# Designing a nanobody against phage tail assembly chaperone G

The target is phage tail assembly chaperone G from Jeotgalibacillus aurantiacus, possibly a single domain of it.

Target sequence: MEITLQVIDEQNEVEEKHFSVPFVPASTMLAYFEIEEKIENKKQLKPSEIKLYVDLIVKTFRNQFTAEEFFDGVPSHQLMGVITEFILSINKDPYADKKGEPSGERQKTVN

Starting nanobody, numbered sequentially along the chain: DVQLQASGGGSVQAGGSLRLSCVASQNLSGLTLLGWYRQVPGSQRERVALIFFGYINYAGSVEGRFTISRDNAKNSIYLQMNNLKPEDSAVYYCRAQSLGVYWGQGTQVTVSS

Predicted starting complex, target first:
Amino acid sequence: MEITLQVIDEQNEVEEKHFSVPFVPASTMLAYFEIEEKIENKKQLKPSEIKLYVDLIVKTFRNQFTAEEFFDGVPSHQLMGVITEFILSINKDPYADKKGEPSGERQKTVN
Amino acid sequence: DVQLQASGGGSVQAGGSLRLSCVASQNLSGLTLLGWYRQVPGSQRERVALIFFGYINYAGSVEGRFTISRDNAKNSIYLQMNNLKPEDSAVYYCRAQSLGVYWGQGTQVTVSS
């Protein structure tokens, strides 16, 4: 699993920083279920609820970046998409590609 | 735990429309990440549309033609498919993710030229 953050330097130039983790731990899945229980049946997330998902992302990436760095590093129109792709990855089998997964699967296709 | 029943498929001429429905057969709480996928025999299932609260994402090949929606009171999601093309022919599956990942059995869509 990978996340890219846009970091603006003192010269107002954009640099991409890439972060990865080898797998999504079971503790992430448990915490995800706890978040889902708190926000049941809502049409739209509150800012505090969005932060719950971001705090889970930060923890899953072993604090390689802070929540502040995440929010500052994700373009505003991409925020919900990044969160959604993270949630999709929680249930992805990390070993499927290593066991001869069909070659027709594309990077843009998620579970 | 959660069972999904997809319906509304059928045969239609190119340029036509269909509306797919997916109903959860058991009590659902936290239907937070929902979607439609499709599969042509011999290929992997591909994502067609997702809805996550107010966020909606479409595959590029269907954007502008397909509309995903949800009705929380009926535990249902829908896919309105307009301007159908032969390449849209597939088995369509609904998917829900909350405390687990759940799939519907699928509904066949066949678009003739």
């Amino acid at each position: 699993m990978e996340i890219t953050l846009q970091v603006i330097d003192e010269q107002n130039e954009v640099e991409e920083k890439h972060f990865s983790v080898p797998f999504v731990p079971a503790s992430t899945m448990l915490a995800y279920f706890e978040i889902e229980e708190k926000i049941e049946n809502k049409k739209q997330l509150k800012p505090s609820e969005i932060k719950l998902y971001v705090d889970l992302i930060v923890k899953t990436f072993r604090n390689q970046f802070t929540a502040e760095e995440f929010f500052d590093g994700v373009p505003s129109h991409q925020l919900m998409g990044v969160i959604t792709e993270f949630i999709l990855s929680i249930n992805k089998d990390p070993y499927a590609d290593k066991k001869g997964e069909p070659s027709g699967e594309r990077q843009k296709t998620v579970n | 735990d959660v069972q999904l029943q997809a319906s509304g498929g059928g045969s239609v001429q190119a340029g036509g429309s269909l509306r797919l429905s997916c109903v959860a057969s058991q009590n659902l709480s936290g239907l937070t990440l929902l979607g439609w996928y499709r599969q042509v025999p011999g290929s992997q299932r591909e994502r067609v549309a997702l809805i996550f609260f107010g966020y909606i994402n479409y595959a590029g090949s269907v954007e502008g033609r397909f509309t995903i929606s949800r009705d929380n009171a009926k535990n249902s999601i829908y896919l309105q498919m307009n301007n159908l093309k032969p390449e849209d022919s597939a088995v369509y599956y609904c998917r829900a993710q909350s405390l687990g990942v759940y799939w519907g059995q699928g509904t066949q869509v066949t678009v003739s030229s």

All structures and changes in binding described here are computed predictions, not measurements.

## CDR1 and the neighbouring loops

What does R95->K, at the base of the binder's CDR3, do? It underperforms the starting design in silico, so the start remains the incumbent. Arginine only grazes target L88, and lysine makes no lasting contact, while binder L50 newly meets target T84. These small differences do not explain the result.

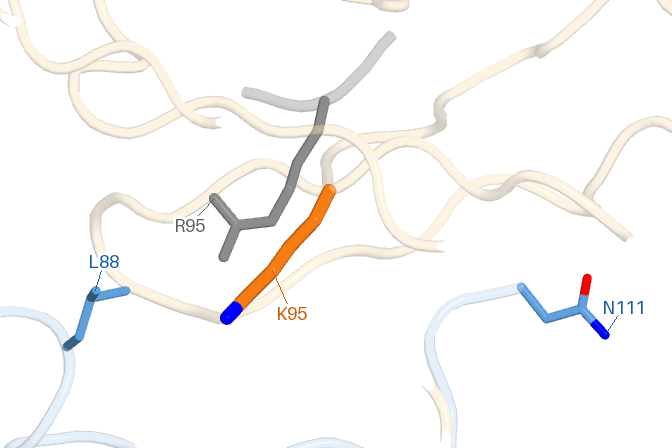
R95->K near target L88 and N111, with the old side chain gray, the new one orange and target residues blue. In every panel, a dashed line is a polar contact in that particular model; the description keeps to bonds found in a majority of the models.

How do L31->S and L33->I fare together in CDR1? The pair outperforms the incumbent in silico and is carried forward. L31 had no stable partner, whereas serine hydrogen-bonds to target E36 and touches I39. Position 33 extends its contact from target L88 to T84 and I87. The binder resettles, its T32 releasing E36 and its Q97 reaching L88. A hydroxyl suits the acid and isoleucine suits the hydrophobic helix face, but neither edit can take the credit alone.

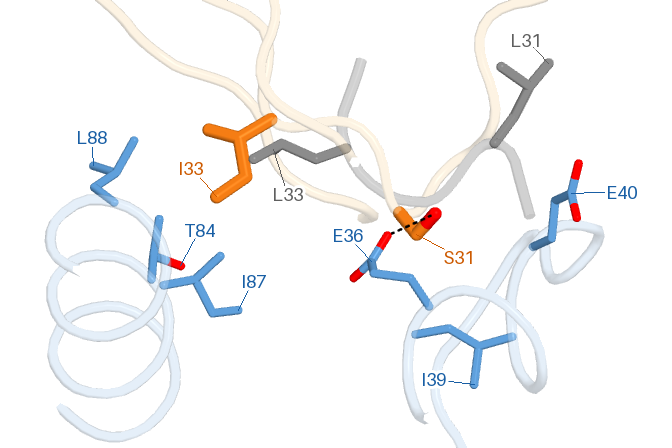
L31->S and L33->I with target E36, I39, E40, T84, I87 and L88.

What about F53->Y in CDR2 with S98->R in CDR3? The design comes out level in silico, and the incumbent stays. Arginine keeps the backbone hydrogen bond to target Y32 and adds a salt bridge to E36. Tyrosine holds target K43, Q44 and L45 but loses I39 and K42. As the binder moves, its S29, S31 and F52 also shed contacts, so gains and losses may cancel.

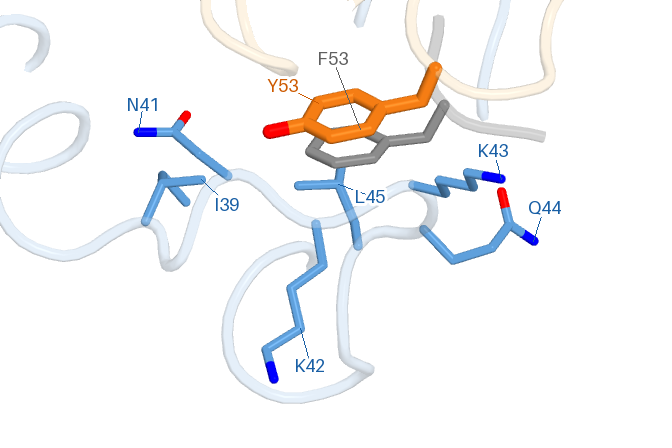
F53->Y beside target I39 and the stretch from N41 to L45.

Does G30->Y in CDR1 change the picture? In silico it outperforms the incumbent and replaces it. Glycine merely brushed target K42; tyrosine lies against K43, with some repositioning of the binder. An aromatic ring can cover a lysine's long hydrocarbon stem, which plausibly accounts for the gain.

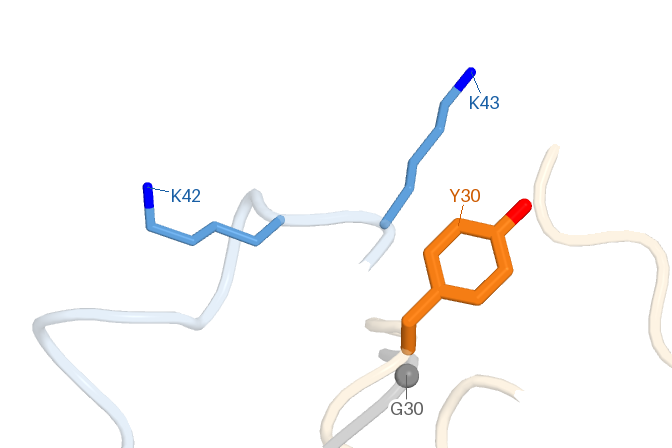
G30->Y with target K42 and K43.

And I33->Y, in the same loop? This edit underperforms by a wide margin in silico and is dropped. Tyrosine meets the same target residues as isoleucine, T84, I87 and L88, but the binder is displaced and its F52 loses T84 and I87. New contacts with target K42 and Y95 do not compensate. The ring is probably too bulky here.

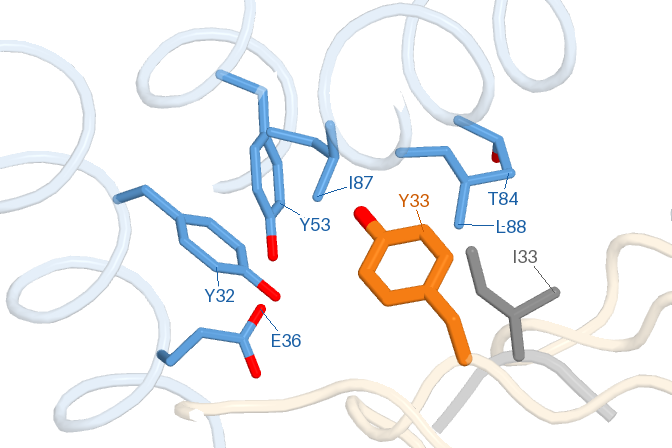
I33->Y among target Y32, E36, Y53, T84, I87 and L88.

## CDR2 and the surrounding contacts

What follows from Y55->F in CDR2 combined with V101->K in CDR3? Together they underperform in silico and are not kept. Phenylalanine preserves the contacts with target M80, G81 and T84. Lysine stays against target N91 and adds a hydrogen bond to its backbone. However, the binder shifts, separating its F52 from target T84, its Q97 from the I87 backbone and its L99 from E36.

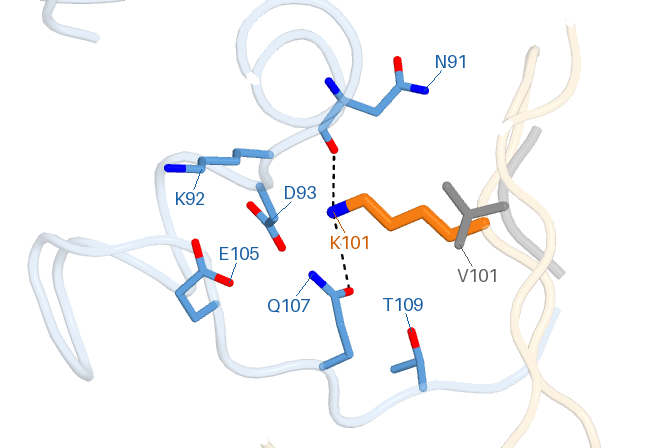
V101->K with target N91, K92, D93, E105, Q107 and T109.

How does Y55->F do alone? It matches the incumbent in silico without replacing it. Either ring covers target M80, G81 and T84, so the hydroxyl appears dispensable. This points to V101->K as the likely liability in the previous trial, despite its added hydrogen bond.

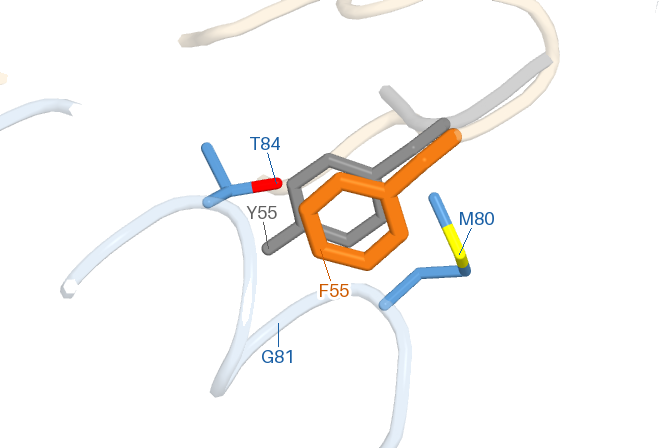
Y55->F against target M80, G81 and T84.

Does S98->V in CDR3 matter? Performance in silico is about the same, and serine stays. The hydrogen bond to target Y32 comes from the binder's backbone, which may be why valine serves equally well. Binder S29 loses its bond to the backbone of target E40 at no evident net cost.

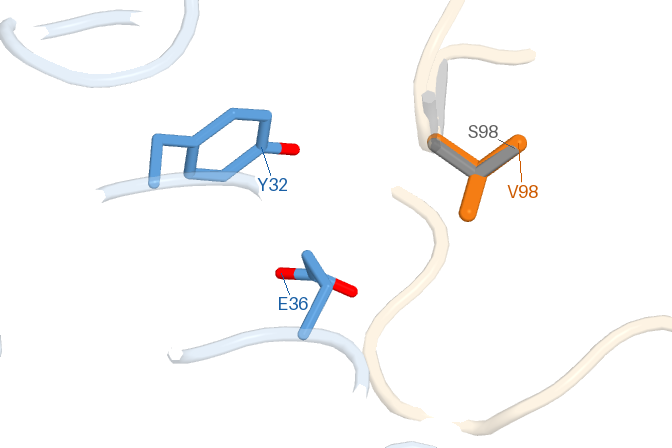
S98->V near target Y32 and E36.

What happens with F52->L in CDR2? The design heavily underperforms in silico, leaving the incumbent in place. Phenylalanine spans target Y53, M80, T84 and I87, while leucine reaches only T84. Binder I33 also loses T84, and L99 loses target E36. Leucine is hydrophobic too, but seems to lack the breadth to fill this site.

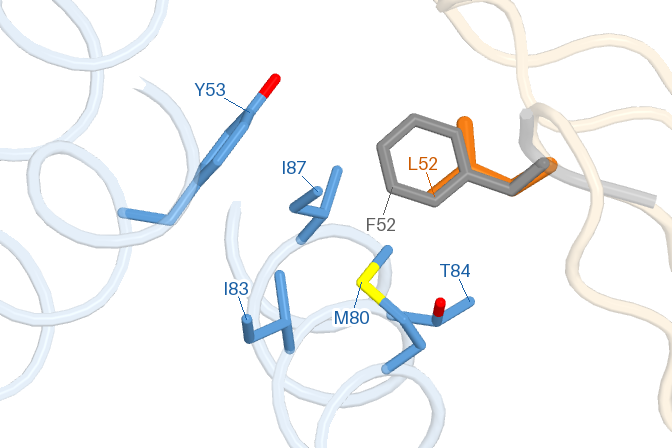
F52->L with target Y53, M80, I83, T84 and I87.

What if F52->L is paired with S29->T in CDR1? This combination also falls far short in silico and is discarded. In the incumbent, S29 hydrogen-bonds to the backbone of target E40 and F52 fills its hydrophobic site. The variant has no reliable modelled placement, so its contacts cannot be read. Since F52->L is costly by itself, little can be concluded about threonine.

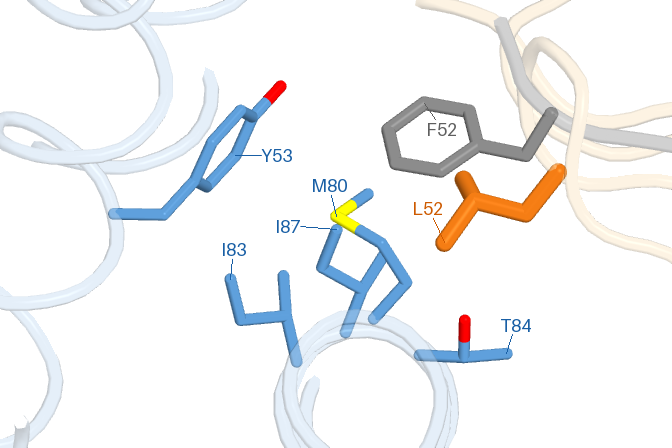
The F52->L edit of this pair, with target Y53, M80, I83, T84 and I87.

How does Y55->G in CDR2 compare? It underperforms severely in silico and is set aside. Where tyrosine covered target M80, G81 and T84, glycine barely reaches M80, and binder L99 loses target E36. Removing the side chain presumably leaves this stretch of helix exposed.

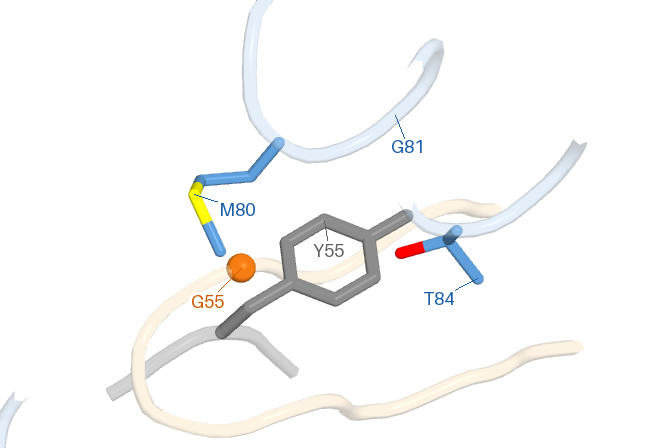
Y55->G opposite target M80, G81 and T84.

What comes of F53->V in CDR2 together with S98->N in CDR3? In silico the pair greatly underperforms, and neither edit is kept. Valine retains target K43, Q44 and L45 but loses I39. Asparagine gives up the backbone bond to target Y32, only skimming it and E36. The repositioned binder gains contacts through Y30 but loses some through I33 and L99. The smaller side chain at 53 is a plausible cause, though this trial cannot separate the edits.

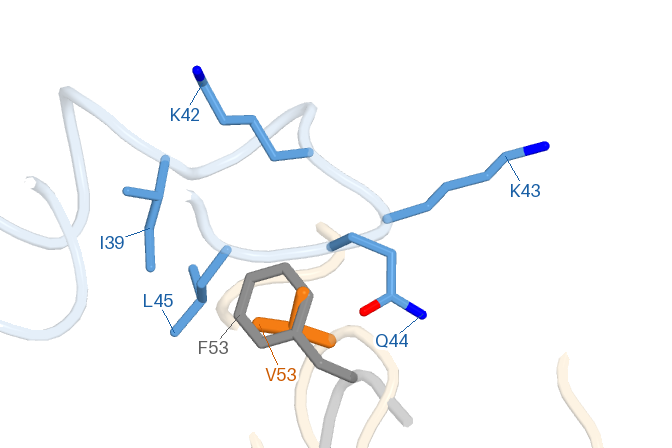
F53->V beside target I39, K42, K43, Q44 and L45.

Where does Y55->R leave the design? It lands far below the incumbent in silico and is dropped. The binder moves, and arginine touches target M80 but neither G81 nor T84. A flexible, charged chain seems a poor substitute for a ring on this uncharged patch.

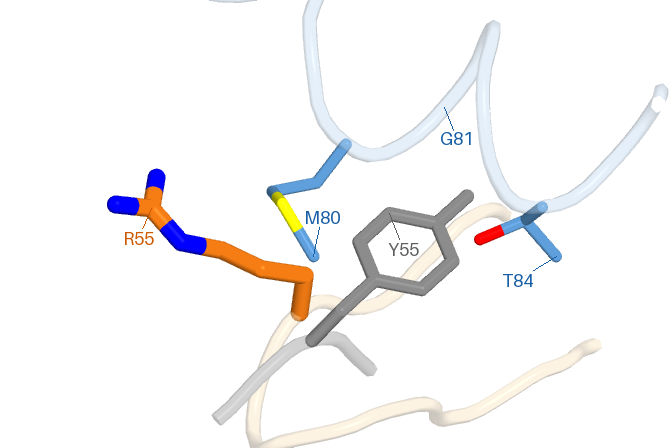
Y55->R with target M80, G81 and T84.

And Y55->I? It too underperforms sharply in silico, so tyrosine remains. Isoleucine keeps only target M80, and in the altered arrangement binder F52 loses target T84. Of the replacements tried at 55, only phenylalanine holds level. This suggests a need for a flat ring, which can lie close over target G81 because glycine has no side chain.

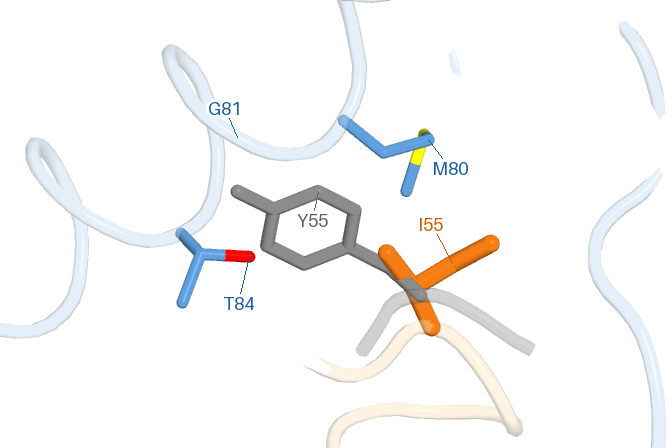
Y55->I with target M80, G81 and T84.

## CDR3 and the target around N91

What is the effect of Q97->Y in CDR3? It outperforms the incumbent in silico and takes its place. Glutamine hydrogen-bonded to the backbone of target I87 and touched L88. Tyrosine is modelled bonding to the backbone at I87, L88, I90 and N91 while resting against I87, L88 and N91. As the binder adjusts, its S98 trades target Y32 for N91, its V101 gains D93 and its F52 loses T84. Tyrosine probably suits this helix end by combining a nonpolar face with a group that can bond to exposed backbone.

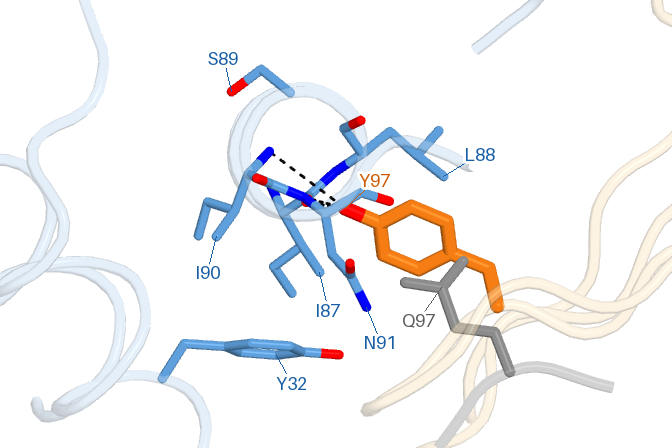
Q97->Y with target Y32 and the stretch from I87 to N91.

Does G100->T, also in CDR3, make a difference? The two designs are roughly even in silico, and glycine is retained. Both residues make only glancing contact with target N91. Binder Y97 loses its bond to target I90 and V101 loses D93, apparently at little cost.

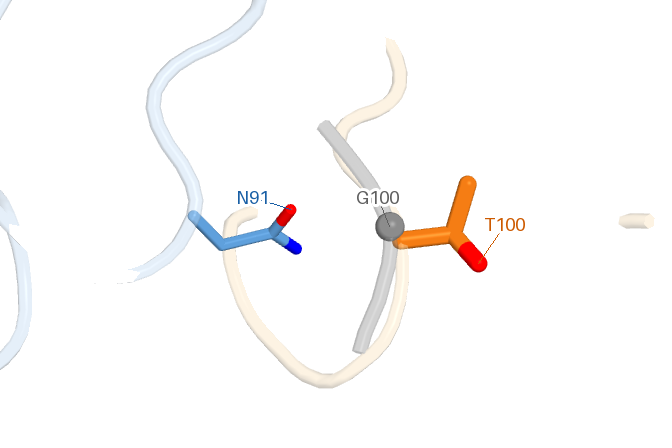
G100->T near target N91.

How do F52->L in CDR2 and L99->P in CDR3 work together? They underperform by a large margin in silico and are not adopted. Leucine at 52 exchanges target Y53, M80 and I87 for T84 alone. Proline keeps target F33 and the backbone bond to N91 but loses E36. The binder shifts, and its F53, Y97 and S98 each lose contact in part. The earlier result for F52->L could explain the decline, leaving proline's own effect unknown.

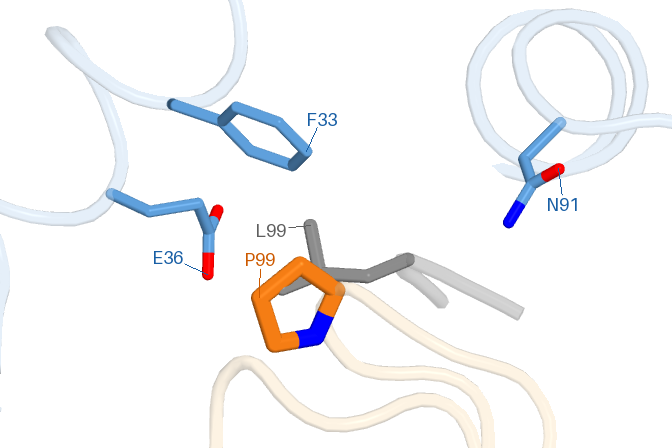
L99->P with target F33, E36 and N91.

## What this target wants from a binder

The best design carries L31->S, L33->I, G30->Y and Q97->Y. It far outperforms the start in silico, and its interface is predicted with confidence.

Its sequence: DVQLQASGGGSVQAGGSLRLSCVASQNLSYSTILGWYRQVPGSQRERVALIFFGYINYAGSVEGRFTISRDNAKNSIYLQMNNLKPEDSAVYYCRAYSLGVYWGQGTQVTVSS

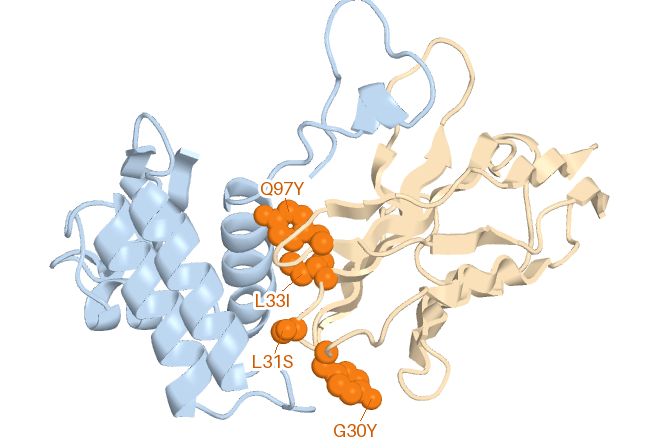
The final complex, with the target pale blue, the binder pale orange and side chains that differ from the start as orange spheres.

The predictions favor covering the target's helix face from M80 to L88 with well-fitted hydrophobic side chains. That means phenylalanine at binder 52, tyrosine or phenylalanine at 55, and a compact residue such as isoleucine at 33.

Toward the target's E36 to L45 region, they favor tyrosine at binder 30 against K43. Serine at 31, bonding to E36, and phenylalanine at 53 also belong to the best design, though both were tested only in paired edits. At the helix end around target N91, they favor tyrosine at binder 97. Binder R47 forms a salt bridge with target E85 in both the starting and final models, but was never varied.

The predictions argue against leucine at binder 52, glycine, arginine or isoleucine at 55, tyrosine at 33, and lysine at 95 and probably at 101. Valine at 98 and threonine at 100 are tolerated but bring no predicted gain.